The target is a HigA-family addiction module antidote protein from Chlamydiota.

Target sequence: MMVRKRKPTHPGIILEEHYIKPLKITKSFLADSVGISRNTLYKILKKESRITAEVAIRLAKALRTTPELWLNLQQQYDVWEAEHNKEIHSENIRPIVPLAAISYR

Starting nanobody, numbered sequentially along the chain: QVQLQESGGGLVQPGGSLRLSCAASGRTGSIINVSWFRQAPGKEREFVATARSEYGATFYADSVQGRFTVSRDNAKNTVYLQMNSLKPEDTAVYYCAILWRDGSGYFYEYWGQGTQVTVSS

The two are predicted to dock like this:
Amino acid sequence: MMVRKRKPTHPGIILEEHYIKPLKITKSFLADSVGISRNTLYKILKKESRITAEVAIRLAKALRTTPELWLNLQQQYDVWEAEHNKEIHSENIRPIVPLAAISYR
Amino acid sequence: QVQLQESGGGLVQPGGSLRLSCAASGRTGSIINVSWFRQAPGKEREFVATARSEYGATFYADSVQGRFTVSRDNAKNTVYLQMNSLKPEDTAVYYCAILWRDGSGYFYEYWGQGTQVTVSS
Repeated sequence: MMVRKRKPTHPGIILEEHYIKPLKITKSFLADSVGISRNTLYKILKKESRITAEVAIRLAKALRTTPELWLNLQQQYDVWEAEHNKEIHSENIRPIVPLAAISYR
Repeated sequence: QVQLQESGGGLVQPGGSLRLSCAASGRTGSIINVSWFRQAPGKEREFVATARSEYGATFYADSVQGRFTVSRDNAKNTVYLQMNSLKPEDTAVYYCAILWRDGSGYFYEYWGQGTQVTVSS
């Protein structure tokens, strides 16, 4: 099965491009509206911080999305980053579950 | 994987109209959000229009408000950008980007490859 080849877009970029810009709101207004610090929002938008569950809930209420939108986007980004981080050295880990017990996707 | 195919670009005279399409195929799921962007030569990519599935909300850049209309056909998993009263300034490569929810409830973002729109006399 084909795995995604393109680096997933960070959820902070999704937030800016698909929500902030279309709504024509400022970053300060969004931060105030959802009750997070402007510094926290800036870090998310700059790809320097993760969207946590608490932030996802706050964004979901304010933007009328689900928390799962933000969390799933963040998970995809985090997994891609980890898989492409040589410091993790995951290529050296050997399976302990036999192949006969697994269906690959 | 979802495949996005934009179409409908081309050469048109000022004042003319074009309708762009962005069709999603390849897996079970639905478009939750579509945004249209454009990029002219030598310029940064800019937002054009968004349609959300929730509440039928649509949003437009000021430069296209009143001239462009975004719509969707959920049965075909296709979104459209109707562009009327075209101006030379609208010349750009137009991209669609979607937020997709698959059958398991996970969300993904996909981008199309772009379609050229040229407005000149």

All structures and binding outcomes here are computed, and none has been measured.

## Trial 1: F59L

The binder's F59, in CDR2, rests against target P22 and L23. What happens when F59L trades its ring for a smaller, branched side chain?

Prediction: The variant is a poorer predicted binder. Leucine still reaches both target residues, but probably covers their nonpolar surface less fully.

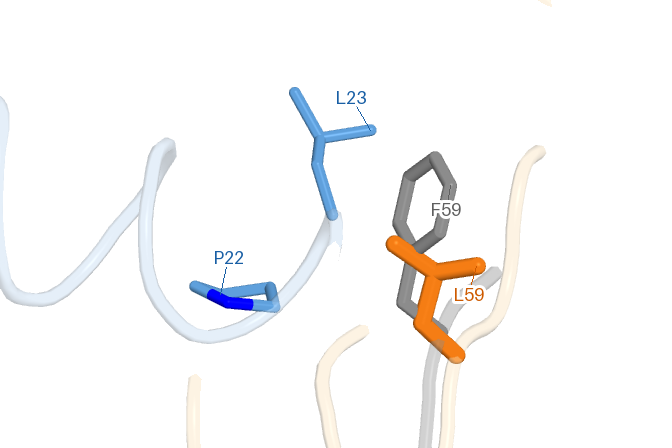
F59L beside target P22 and L23, with the old side chain gray, the new one orange and target residues blue. The close-ups each come from a single predicted structure, whose polar contacts are dashed; the text counts only contacts that most of the models share.

## Trial 2: L99W

In CDR3, the binder's L99 meets target I14 and L69. How does this hydrophobic patch respond to the larger side chain of L99W?

Prediction: This is a far poorer predicted binder. No reliable bound arrangement emerges, so new contacts cannot be assigned. Tryptophan may be too bulky for the space.

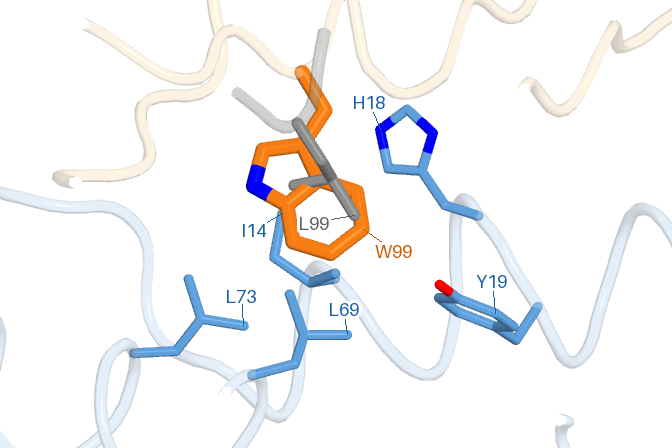
L99W with target I14, H18, Y19, L69 and L73.

## Trial 3: Y106Q

The binder's Y106, also in CDR3, only grazes target N72. What comes of Y106Q, which replaces the ring with a flexible amide?

Prediction: It is a comparable predicted binder, and the parent sequence stays. Glutamine brushes target Q76, so one marginal contact seems to replace another.

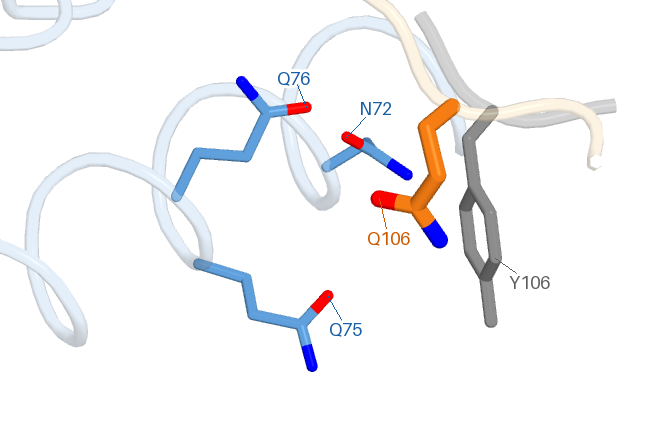
Y106Q with target N72, Q75 and Q76.

## Trial 4: L99F

Return to binder L99 and its target partners I14 and L69. What does the single aromatic ring of L99F do here?

Prediction: Predicted binding is about the same, so leucine remains. The nanobody shifts, and F99 adds target H18 and L73 to its neighbours. Other contacts form too, but binder E109 loses target I14 and its hydrogen bond to target T9. Gains and losses may cancel.

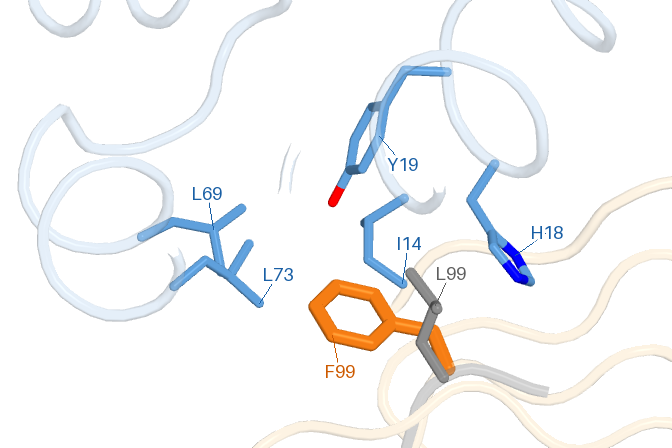
L99F with target I14, H18, Y19, L69 and L73, the old binder laid onto the new pose.

## Trial 5: F59I

Binder F59 spans target P22 and L23. How does F59I fare, with a side chain that branches right beside the backbone?

Prediction: The result is a much poorer predicted binder. I59 keeps target P22 but loses L23, and binder R52 loses its hydrogen bond to the backbone of target R64. Together with leucine, this suggests that the site rewards a broad ring more than hydrophobicity alone.

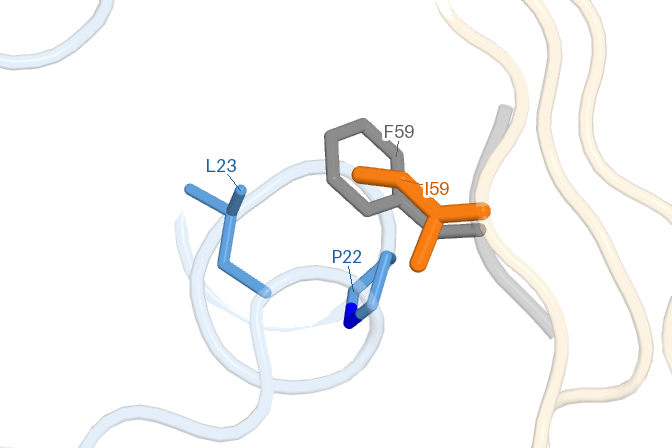
F59I with target P22 and L23.

## Trial 6: G105P

G105 in the binder's CDR3 makes only glancing contact with target N72. What follows when G105P stiffens the loop?

Prediction: The substitution yields a far poorer predicted binder, with no dependable placement on the target. Glycine allows backbone angles that proline forbids, and the loop may need that freedom.

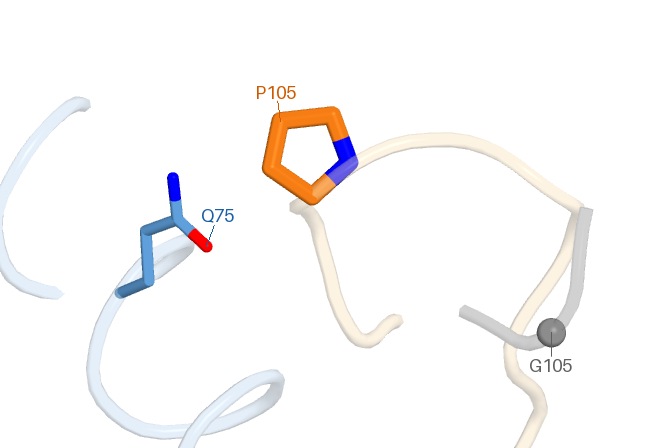
G105P with target Q75, the variant laid onto the earlier design's pose.

## Trial 7: T50H

The binder's T50, in CDR2, sits against target P22. Does the larger imidazole of T50H help, hurt or change nothing?

Prediction: T50H is a much poorer predicted binder. The modelled complex is too uncertain to read contacts from, but histidine plausibly crowds a spot that fits compact threonine.

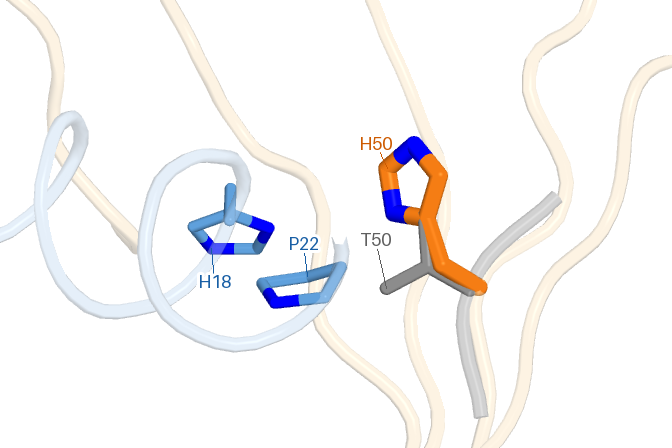
T50H with target H18 and P22.

## Trial 8: Y108F

Y108 in the binder's CDR3 leans on target Q76. What is the effect of Y108F, which removes only the hydroxyl?

Prediction: The variant is a similar predicted binder and is not carried forward. Its ring now lies against target M2. The hydroxyl apparently contributes little in this parent sequence.

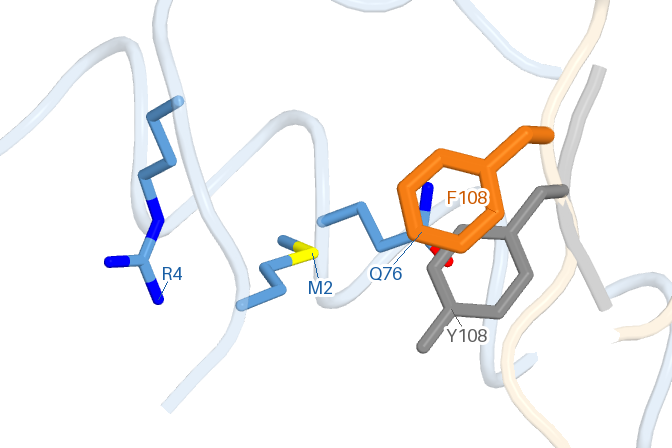
Y108F with target M2, R4 and Q76.

## Trial 9: N33V

In CDR1, the binder's N33 skims target H18 and Y19. What happens when N33V exchanges its polar amide for a small hydrophobic group?

Prediction: This is a better predicted binder, and it becomes the parent sequence. V33 settles against target H18 as the nanobody repositions. Binder E54 gains a hydrogen bond to target Y19, and binder Y106 meets target R4. Valine is probably easier to bury beside the histidine ring, though the new pose may also contribute.

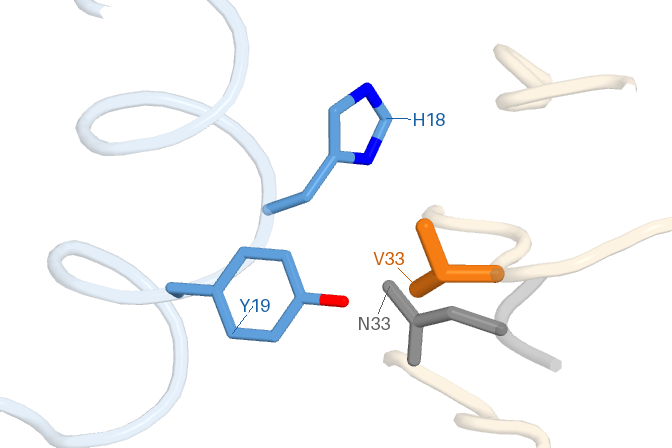
N33V with target H18 and Y19.

## Trial 10: R52Q

R52 in the binder's CDR2 lies along target Y19 and hydrogen-bonds to the backbone of target L63 and R64. How does the shorter, neutral side chain of R52Q compare?

Prediction: It makes a far poorer predicted binder. Q52 scarcely reaches target H18 and Y19, the backbone bonds disappear, and binder E54 loses its bond to Y19. Glutamine can donate hydrogen bonds, but likely lacks the reach.

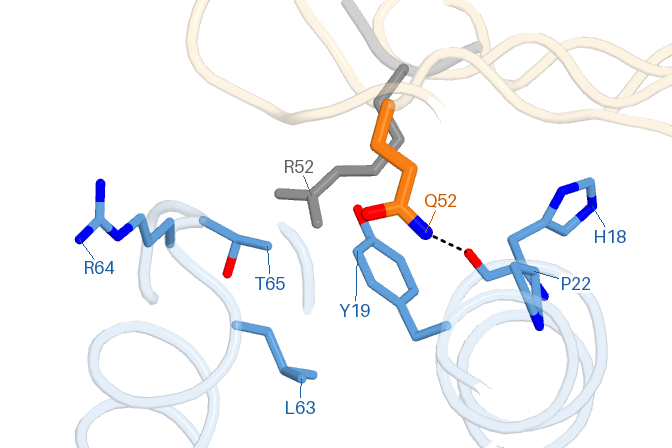
R52Q with target H18, Y19, P22, L63, R64 and T65.

## Trial 11: V34A

The binder's V34, in CDR1, has no consistent contact with the target. What does trimming it with V34A do?

Prediction: V34A is a better predicted binder and joins N33V in the parent sequence. A34 only brushes target H18, but binder V33 gains target Y19 and binder L99 gains target L73. The benefit is probably indirect, with a smaller side chain letting nearby residues settle.

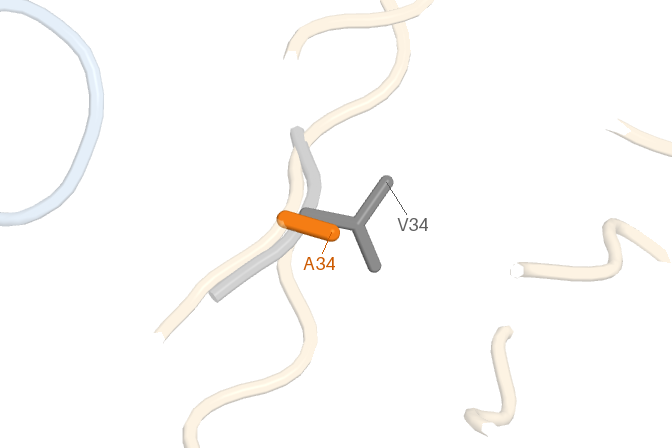
V34A, with no target residue close enough to be drawn.

## Trial 12: R52M

Binder R52 still contacts target Y19 and the backbone of L63 and R64. What if R52M supplies a long but nonpolar chain?

Prediction: The variant is a poorer predicted binder. M52 stays against target Y19 but cannot make the backbone bonds. The pose moves, binder Y55 bonds to the backbone of target L63, and the contacts that binder V33 and L99 gained with V34A vanish. Methionine seems to do only the nonpolar part of arginine's job.

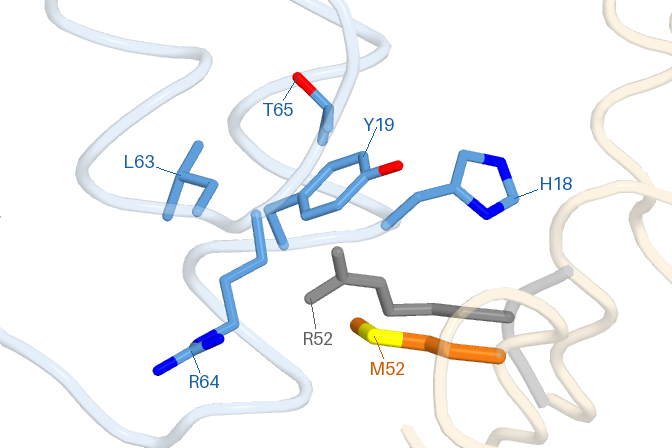
R52M with target H18, Y19, L63, R64 and T65.

## Trial 13: L99F

Binder L99 now touches target I14 and L73. How does L99F behave in a parent sequence carrying N33V and V34A?

Prediction: This time it is a far poorer predicted binder. F99 adds target Y19 and L69, and other CDR3 contacts appear, while binder E54 loses target T65. These contacts do not explain so large a drop. Perhaps the adjusted interface has less room for a ring, a reminder that a substitution's effect depends on its background.

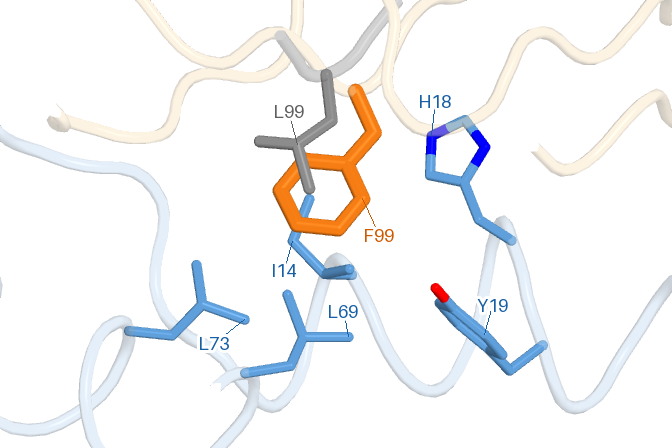
L99F with target I14, H18, Y19, L69 and L73.

## Trial 14: F107Y

In the current parent sequence, F107 of CDR3 lightly touches target R4. What does the hydroxyl added by F107Y change?

Prediction: The two are roughly equal predicted binders, and phenylalanine stays. Y107 finds no lasting target partner, suggesting that this position now lies at the margin of the interface.

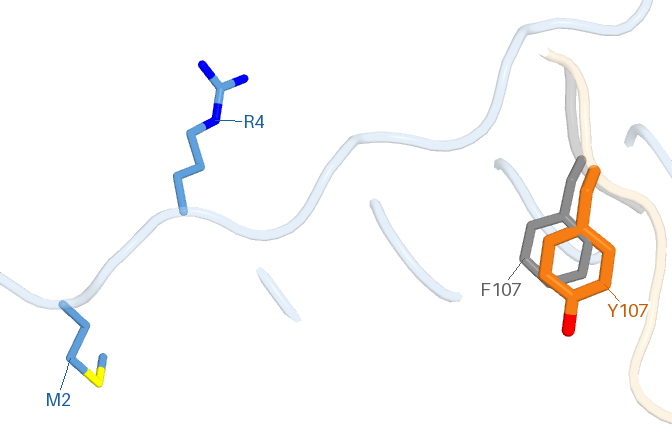
F107Y with target M2 and R4.

## Trial 15: R52Q

With V34A present, binder R52 keeps its contacts to target Y19, L63 and R64. How does R52Q fare in this setting?

Prediction: Again it is a much poorer predicted binder. Q52 touches and hydrogen-bonds to target Y19 but misses the target backbone. The nanobody shifts, forming some new contacts while binder T50 leaves target P22. A bond to tyrosine appears to be no replacement for arginine's anchoring.

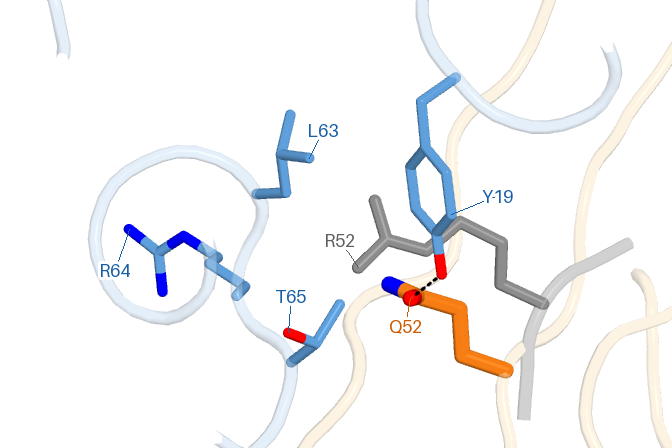
R52Q with target Y19, L63, R64 and T65.

## Trial 16: Y106N

Binder Y106 now nestles against target L69, N72 and L73, while its backbone hydrogen-bonds to target R4 and Q76. What results from the small amide of Y106N?

Prediction: The substitution gives a poorer predicted binder. N106 contacts only target Q76. Losing the ring made little difference in trial 3, when it was hardly engaged, but here it probably supplies useful hydrophobic contact.

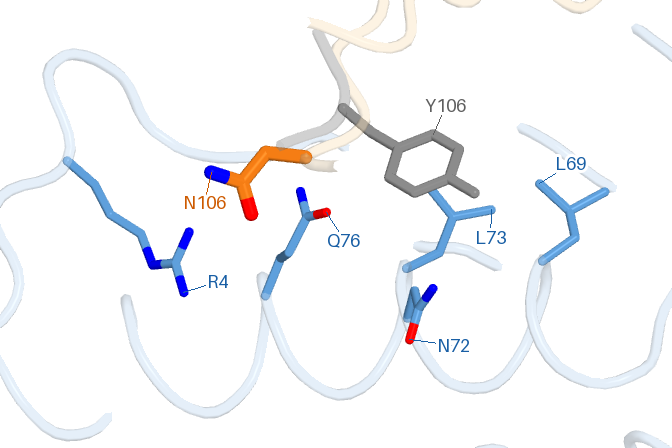
Y106N with target R4, L69, N72, L73 and Q76.

## Trial 17: R52N

Binder R52 bridges target Y19 and the backbone of L63 and R64. What happens with the short polar side chain of R52N?

Prediction: R52N is a far poorer predicted binder. N52 holds no stable target contact. The nanobody moves, and its Y55 and A57 form backbone bonds with target T66 and R64, while contacts to target Y19 and P22 are lost. Asparagine is likely too short to maintain the bridge.

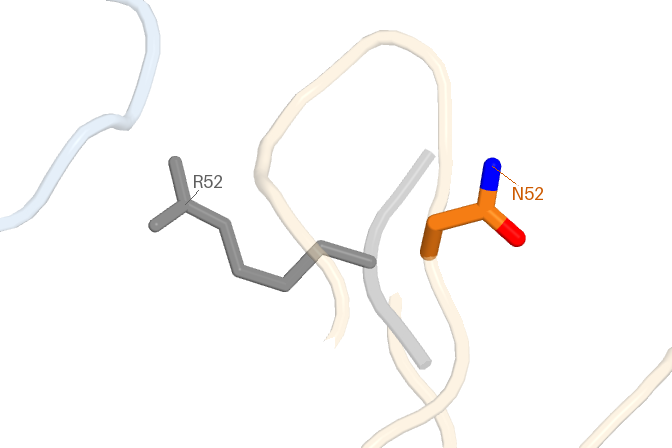
R52N, the old binder laid onto the new pose, with no target residue near enough to be drawn.

## Trial 18: V33I

The binder's V33 lies against target H18 and Y19. What difference does the extra carbon of V33I make?

Prediction: The variant is a much poorer predicted binder. I33 touches the same target residues, so the contacts leave the result unexplained. A tight limit on size is one possibility.

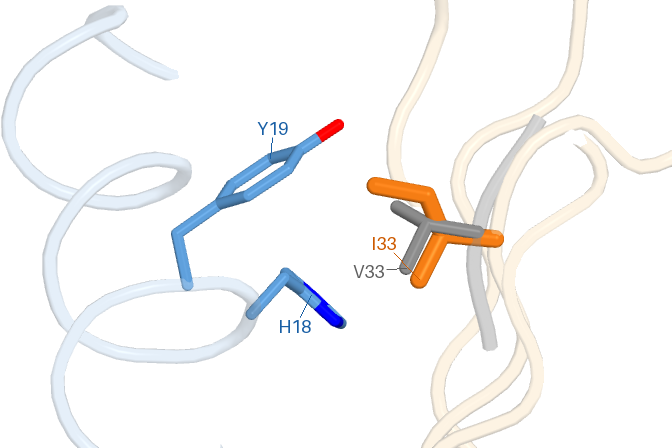
V33I with target H18 and Y19.

## What the predictions favor

The best design carries N33V and V34A. It is a far better predicted binder than the starting nanobody, with a confidently modelled interface.

Final sequence: QVQLQESGGGLVQPGGSLRLSCAASGRTGSIIVASWFRQAPGKEREFVATARSEYGATFYADSVQGRFTVSRDNAKNTVYLQMNSLKPEDTAVYYCAILWRDGSGYFYEYWGQGTQVTVSS

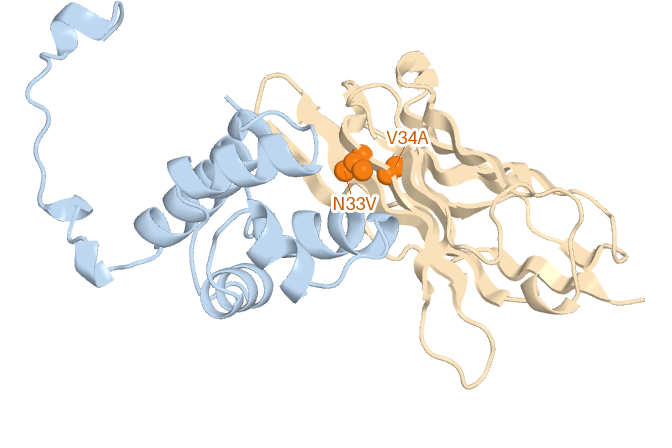
The whole final complex, with the target pale blue, the binder pale orange and the side chains that differ from the start as orange spheres.

The predictions favor a close fit around target H18 and Y19. Binder position 33 does best with compact, nonpolar valine, helped by a small alanine at 34. Binder S35 and Y108 hydrogen-bond to target H18, and binder E54 to target Y19. Arginine is favored at binder position 52, where it both lies along Y19 and reaches the backbone of target L63 and R64.

Around target P22 and L23, the preferred binder residues are aromatic F59 and small T50, with framework F47 alongside. In CDR3, leucine at 99 and tyrosine at 106 cover the hydrophobic patch of target I14, L69 and L73. Modelled salt bridges join binder D62 to target K24 and binder E109 to target R6, though no trial substitutes either residue.

The predictions disfavor extra bulk at binder positions 33, 50 and 99, proline at 105, shorter replacements for R52, and the loss of an engaged ring at 59 or 106.